The target is a clan AA aspartic protease from Sulfolobales, or possibly one domain of it.

Target sequence: MNSLECFNINEKPMLHVKVTDLKNSVEIDALVDTGFSGWLLLNYEIYKKLNSLELPITRKYRGIIGNVEVYVARANIIIGNLNVDAFIESSPYVEMNLIGREILKRLNICFYRMNKICIM

Starting nanobody (VHH) sequence: EVQLVESGGGLVQPGGSLTLSCAASGFTISTKQFAWYRQAPGKKRELVAGINYKGDAWYMDSVKGRFTISRDNAKNSVYLQMNSLRAEDTAVYYCATRRDDPREPSPDGDNVLWGQGTLVTVSS

Computed backbone of the complex, before any changes:
Amino acid sequence: MNSLECFNINEKPMLHVKVTDLKNSVEIDALVDTGFSGWLLLNYEIYKKLNSLELPITRKYRGIIGNVEVYVARANIIIGNLNVDAFIESSPYVEMNLIGREILKRLNICFYRMNKICIM
Amino acid sequence: EVQLVESGGGLVQPGGSLTLSCAASGFTISTKQFAWYRQAPGKKRELVAGINYKGDAWYMDSVKGRFTISRDNAKNSVYLQMNSLRAEDTAVYYCATRRDDPREPSPDGDNVLWGQGTLVTVSS
């Protein structure tokens, strides 16, 4: 990849994400969250449109207050030039979109004073 | 009464092939999705492949192009065709599906029905 894609941000490091399952494709903005160890956490209403390849098991994440359990589905994810078969995750209580470390380790990301995010 | 039984494991040479079967009893599979998992000695159980109720399949990168998951609703069974086997494919293979829990499945994930597993050993 020869180009750096940069985006202005207002203190929230959001990236544009295209998510595709067998039937549907949705484009959303998701928050870069280095504290989330999973793949792509989605707002539940969006997840339900894209969960045609849902797994039998769930994933559990430990928080300070207790465990959070999410449903998991196989989906394709595109962010900039990254195109990866990945997982999307959600539960009825999830209201936001988060990009976790499983995706982030496949990207080169730079933050400029929380005013700009660049990926390559 | 309700169970999954894997079979077809064995000893095979590198580059060889095996077909695993997952036979369901006590319920019909026509509306259910399935996944194959494997667990090598000293390692965590890991996903291998999955198939939804319509027969659409997906694979983890480590097996894509070599393994094929399929289902036969008439035989109430799910299969994993394993080709071009490698030493790192040595593991106990499990099939899994979500239980039909009529009382709101727990988000803790204990609604998963597992088989007993079948051992695949790839050794020269």

The site centres on the target's largely hydrophobic S52–T58 loop, with strand residues E69, Y71, R74 and F87 nearby. Numbering runs sequentially along each chain. All structures and binding outcomes here are computed rather than measured. Each mutant is built on and compared with the current lead, initially the starting nanobody.

## Mutant 1: position 54

With K to D at position 54 in CDR2, predicted affinity falls sharply. The lysine sits near target K23, so an acid might be expected to relieve repulsion, yet the mutant has no reliable pose. The contacts do not explain this.

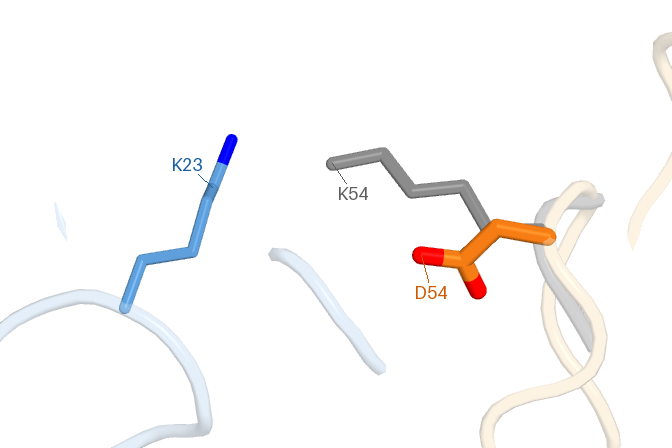
K to D at position 54, overlaid on the earlier pose near target K23 (old side chain gray, new orange, target blue). Here and below, any dashes link polar atoms that lie close in one sampled model; only those that persist from model to model count as bonds in the text.

## Mutant 2: positions 33, 56 and 112

The form with Q to Y at position 33, D to I at 56 and V to W at 112 is predicted to perform far worse than the current lead. The original residues, one per CDR, rest against target E54, L22 and the P56–I57 pair, respectively. Added bulk may prevent docking, but no single replacement can be blamed.

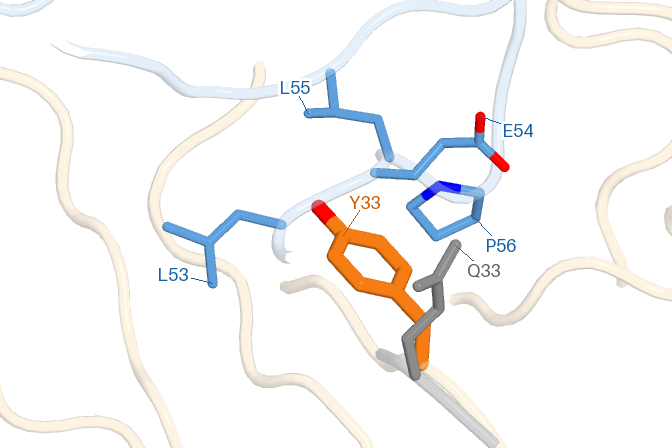
Q to Y at position 33, overlaid on the earlier pose beside target L53–P56.

## Mutant 3: positions 52, 59 and 108

The binder with N to V at position 52, Y to E at 59 and D to R at 108 is a far weaker predicted hit. In the current lead, N52 hydrogen-bonds to the target's S52 backbone, which a valine side chain cannot do. The other two bond through their backbones to target R74 and K60. No dependable complex emerges, and the effects cannot be separated.

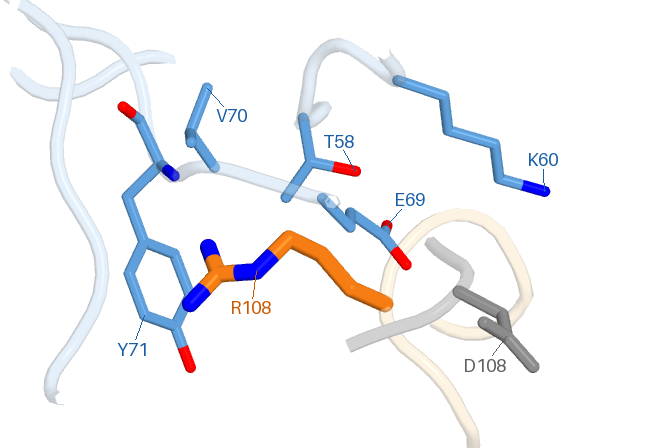
D to R at position 108, overlaid on the earlier pose near target K60 and E69.

## Mutant 4: positions 34, 98 and 109

With F to V at position 34, R to G at 98 and G to E at 109, computed affinity drops steeply. Binder F34 and G109 only graze the target, whereas R98 in CDR3 lies against target P56 and hydrogen-bonds to its backbone. Losing that side chain is a plausible but unisolated cause.

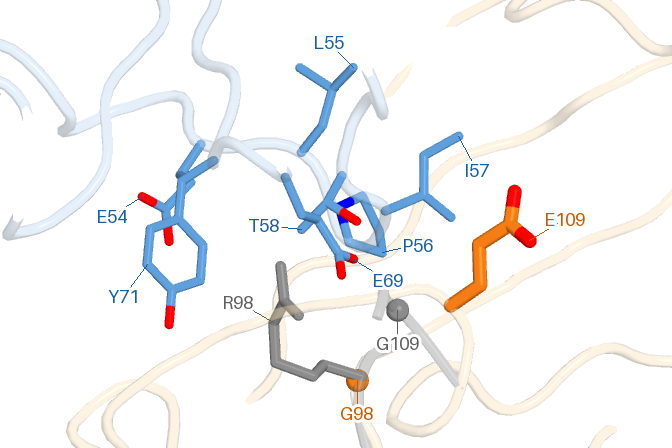
R to G at position 98 and G to E at 109, overlaid on the earlier pose near target P56 and E69.

## Mutant 5: position 107

The form with P to A at position 107 is predicted to perform on a par with the current lead and is not kept. This CDR3 proline only brushes target E69, and alanine makes no lasting contact, so little seems at stake in this background.

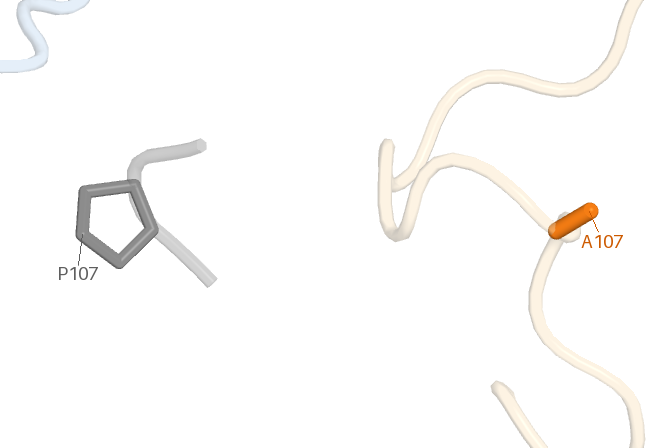
P to A at position 107, with the old binder overlaid on the new pose.

## Mutant 6: position 97

The binder with T to Y at position 97 is a far weaker predicted hit. The CDR3 threonine just reaches target P56, and the mutant cannot be placed reliably. A large ring may disturb the base of CDR3.

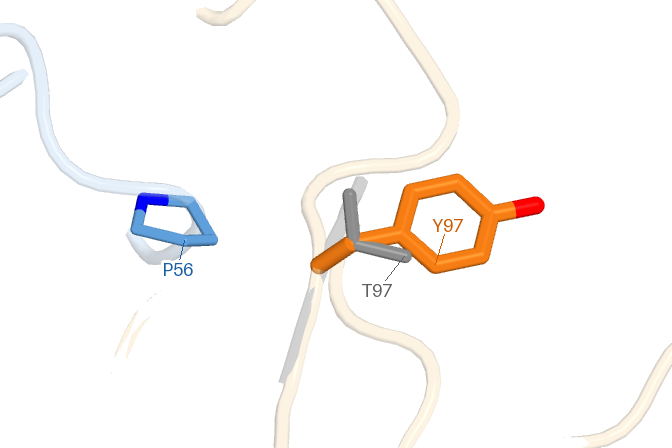
T to Y at position 97, overlaid on the earlier pose near target P56.

## Mutant 7: position 58

With W to F at position 58 in CDR2, predicted affinity rises greatly, and this mutant becomes the current lead. Both rings lie against target L53, L55 and R74, but the smaller one may fit more comfortably. Elsewhere, binder M60 gains contact with target R74, and binder Q33 trades its hydrogen bond and packing at target E54 for packing against P56.

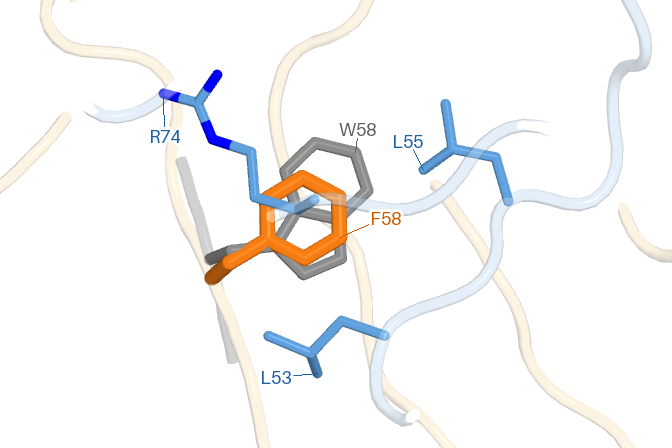
W to F at position 58, with target L53, L55 and R74.

## Mutant 8: positions 96, 105 and 112

The form with A to V at position 96, P to V at 105 and V to F at 112 is predicted to perform far worse than the current lead. Of these CDR3 residues, V112 sits against target P56 and I57, A96 skims P56, and P105 skims Y71 and P92. Crowding around target P56 could explain why no convincing pose forms.

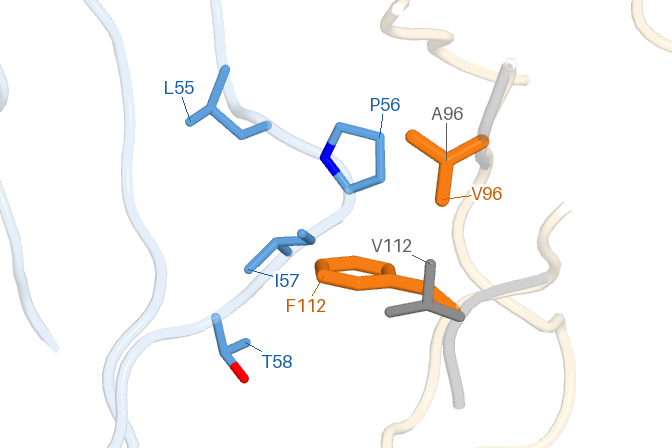
V to F at position 112 and A to V at 96, overlaid on the earlier pose beside target L55–T58.

## Mutant 9: position 103

The binder with R to I at position 103 is a comparable predicted hit and is not carried forward. Marginal CDR3 contacts with target Y44 and Y71 give way to a backbone hydrogen bond to Y71, and binder R98 gains a salt bridge with target E54. These additions bring no evident net benefit.

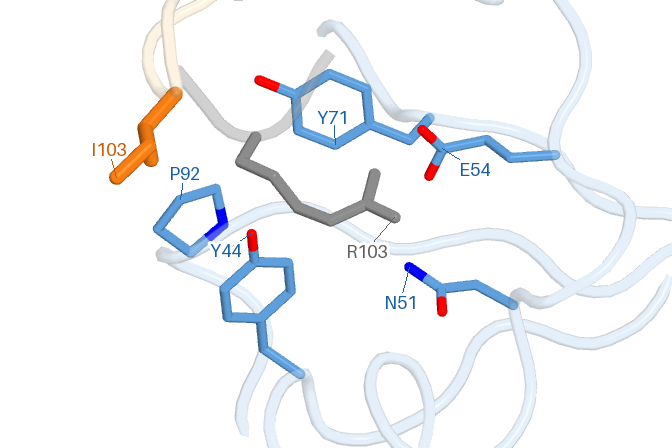
R to I at position 103, with target Y44, E54 and Y71.

## Mutant 10: positions 52, 97 and 105

With N to M at position 52, T to K at 97 and P to I at 105, modelled affinity falls sharply. Methionine cannot reproduce the asparagine's hydrogen bond to the target's S52 backbone, and lysine brings length and charge near target P56. Either could unsettle the complex, as could losing the proline beside target Y71.

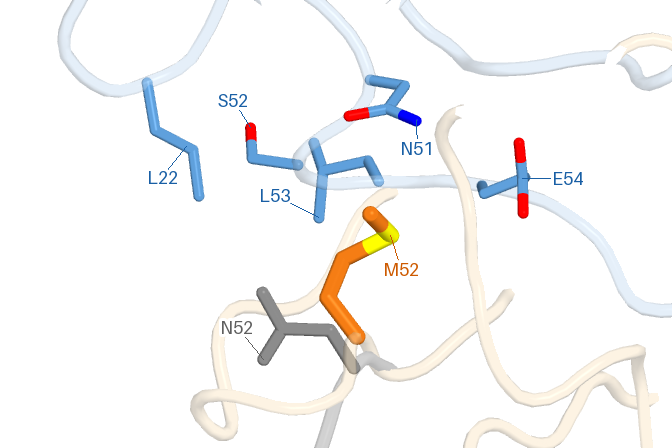
N to M at position 52, overlaid on the earlier pose near target S52 and L53.

## Mutant 11: positions 59, 98 and 105

The form with Y to R at position 59, R to K at 98 and P to E at 105 is predicted to perform worse than the current lead. Lysine keeps the charge but loses arginine's hydrogen bond to the target's P56 backbone and its packing against P56 and Y71, suggesting that charge alone is insufficient. Binder position 59 stays marginal, while position 105 loses its light contacts and Q33 its packing against target P56.

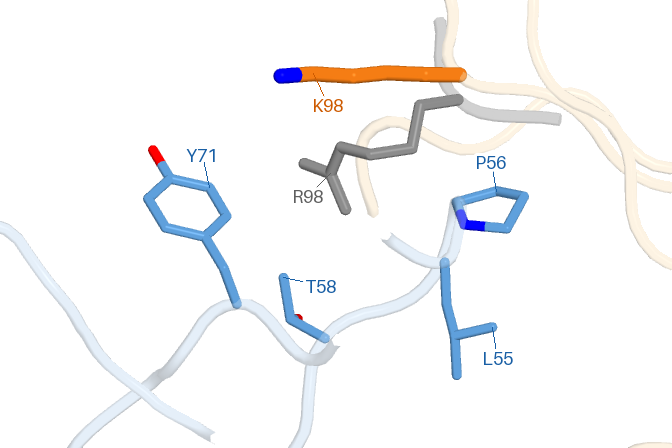
R to K at position 98, with target P56 and Y71.

## Mutant 12: position 57

The binder with A to L at position 57 is a far weaker predicted hit, without a trustworthy pose. The alanine scarcely meets target L53, so contacts offer little explanation, though leucine might distort CDR2.

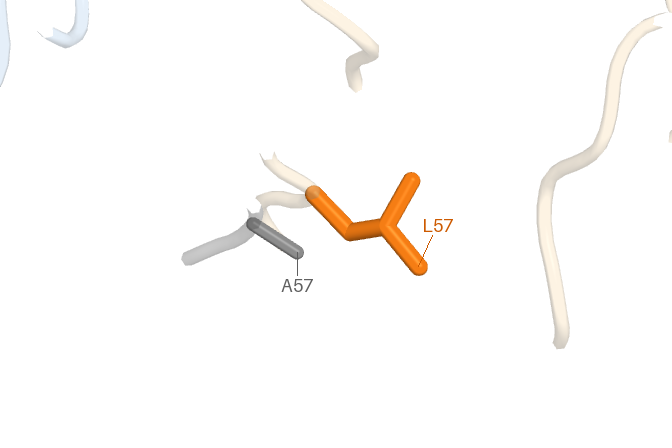
A to L at position 57, with no target residue near enough to draw.

## Mutant 13: position 35

With A to I at position 35 in CDR1, predicted affinity falls far below that of the current lead. The alanine's methyl group sits directly against target P56. A larger, branched side chain probably has no room there, consistent with the lack of a settled pose.

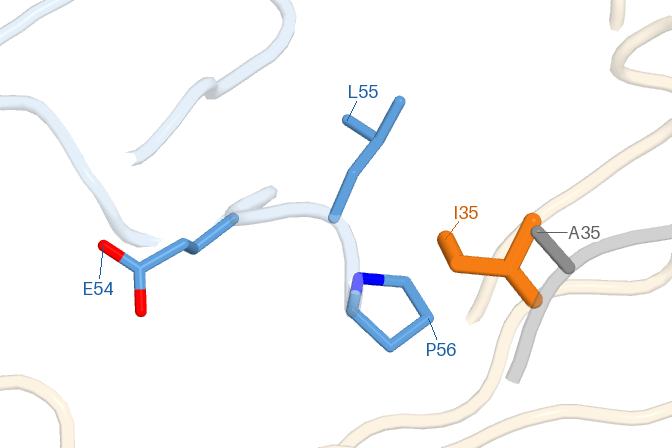
A to I at position 35, with target E54, L55 and P56.

## Mutant 14: position 104

The form with E to H at position 104 is predicted to match the current lead, which stays unchanged. The glutamate's backbone hydrogen-bonds to target Y71, while histidine holds no stable contact, so this CDR3 bond appears dispensable.

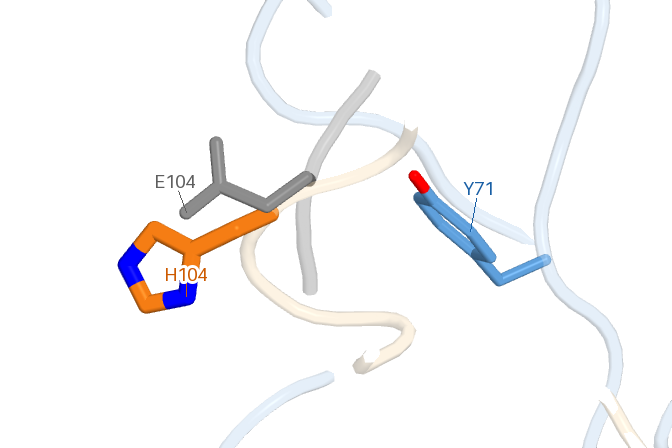
E to H at position 104, with target Y71.

## Mutant 15: positions 33, 34 and 109

The binder with Q to N at position 33, F to M at 34 and G to S at 109 is a stronger predicted hit and becomes the current lead. The shorter amide at 33 exchanges packing against target P56 for a hydrogen bond to the E54 backbone. Binder S109 adds a backbone bond to target E69, while position 34 remains peripheral.

Binder Y37 and A96 now meet target P56, and Y37 bonds to the target's I57 backbone, although binder V112 loses I57. The target loop may be seated more snugly, but no one replacement can take the credit.

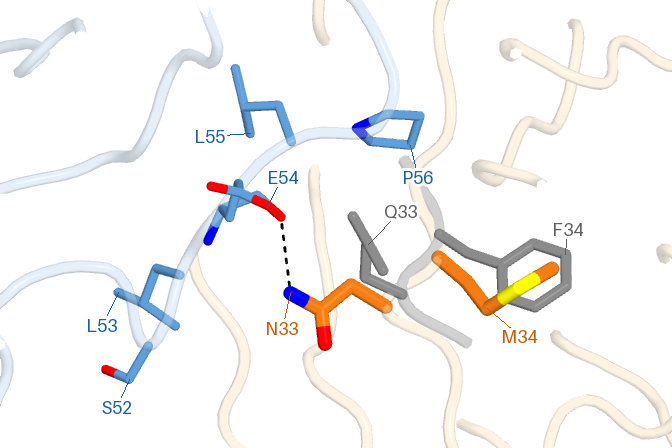
Q to N at position 33 and F to M at 34, with target S52–P56.

## Mutant 16: position 107

With P to V at position 107, predicted affinity falls. In the current lead, the proline lies against target E69, V70 and Y71, and its backbone bonds to T58. Valine keeps only Y71, and the contacts recently gained by binder Y37 and A96 disappear. Alanine was tolerated when this position hardly engaged the target, so proline may matter once CDR3 lies closer.

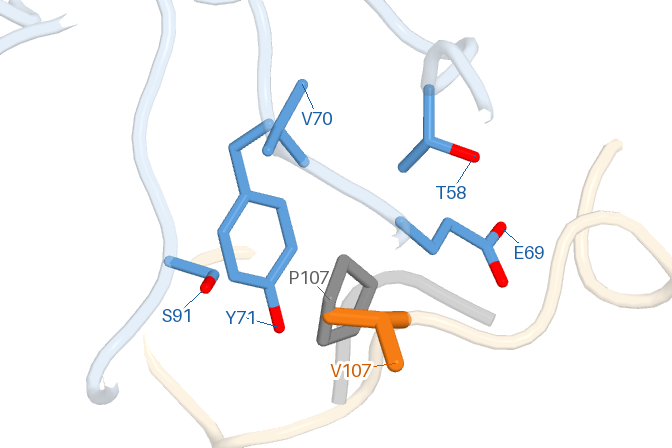
P to V at position 107, with target T58, E69, V70 and Y71.

## The best design and what the target favors

Mutant 15 is the best overall, with a confidently modelled interface and far better predicted binding than the start. It carries Q to N at position 33, F to M at 34, W to F at 58 and G to S at 109.

Final sequence: EVQLVESGGGLVQPGGSLTLSCAASGFTISTKNMAWYRQAPGKKRELVAGINYKGDAFYMDSVKGRFTISRDNAKNSVYLQMNSLRAEDTAVYYCATRRDDPREPSPDSDNVLWGQGTLVTVSS

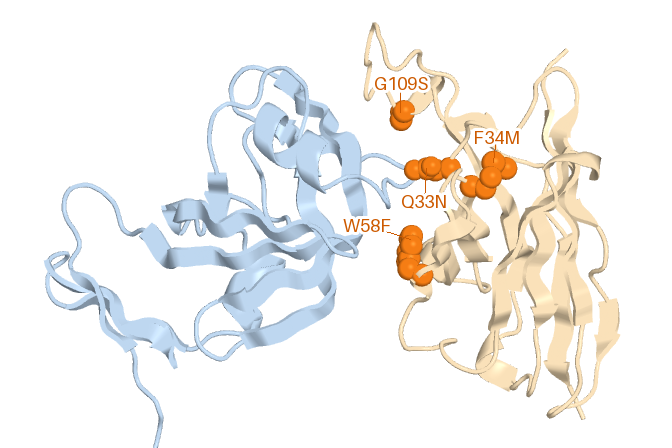
The final complex, with the target pale blue, the binder pale orange and side chains differing from the start as orange spheres.

The predictions favor a close hydrophobic fit around the target's loop. Binder A35, Y37, A96, V112 and W114 surround target P56 and I57, while binder L47, F58 and M60 cover target L53, L55, R74 and F87. The clearest single-replacement evidence supports phenylalanine over tryptophan at 58 and small residues at 35, 57 and 97.

The favored design also offers hydrogen bonds to the target loop's backbone from N33, Y37, N52 and R98, and sets binder residues 105–109, notably P107, against the target's E69–Y71 strand. The predictions argue against added bulk near target P56, aspartate at binder position 54 and, less certainly because they changed only in combinations, replacing binder N52 or R98.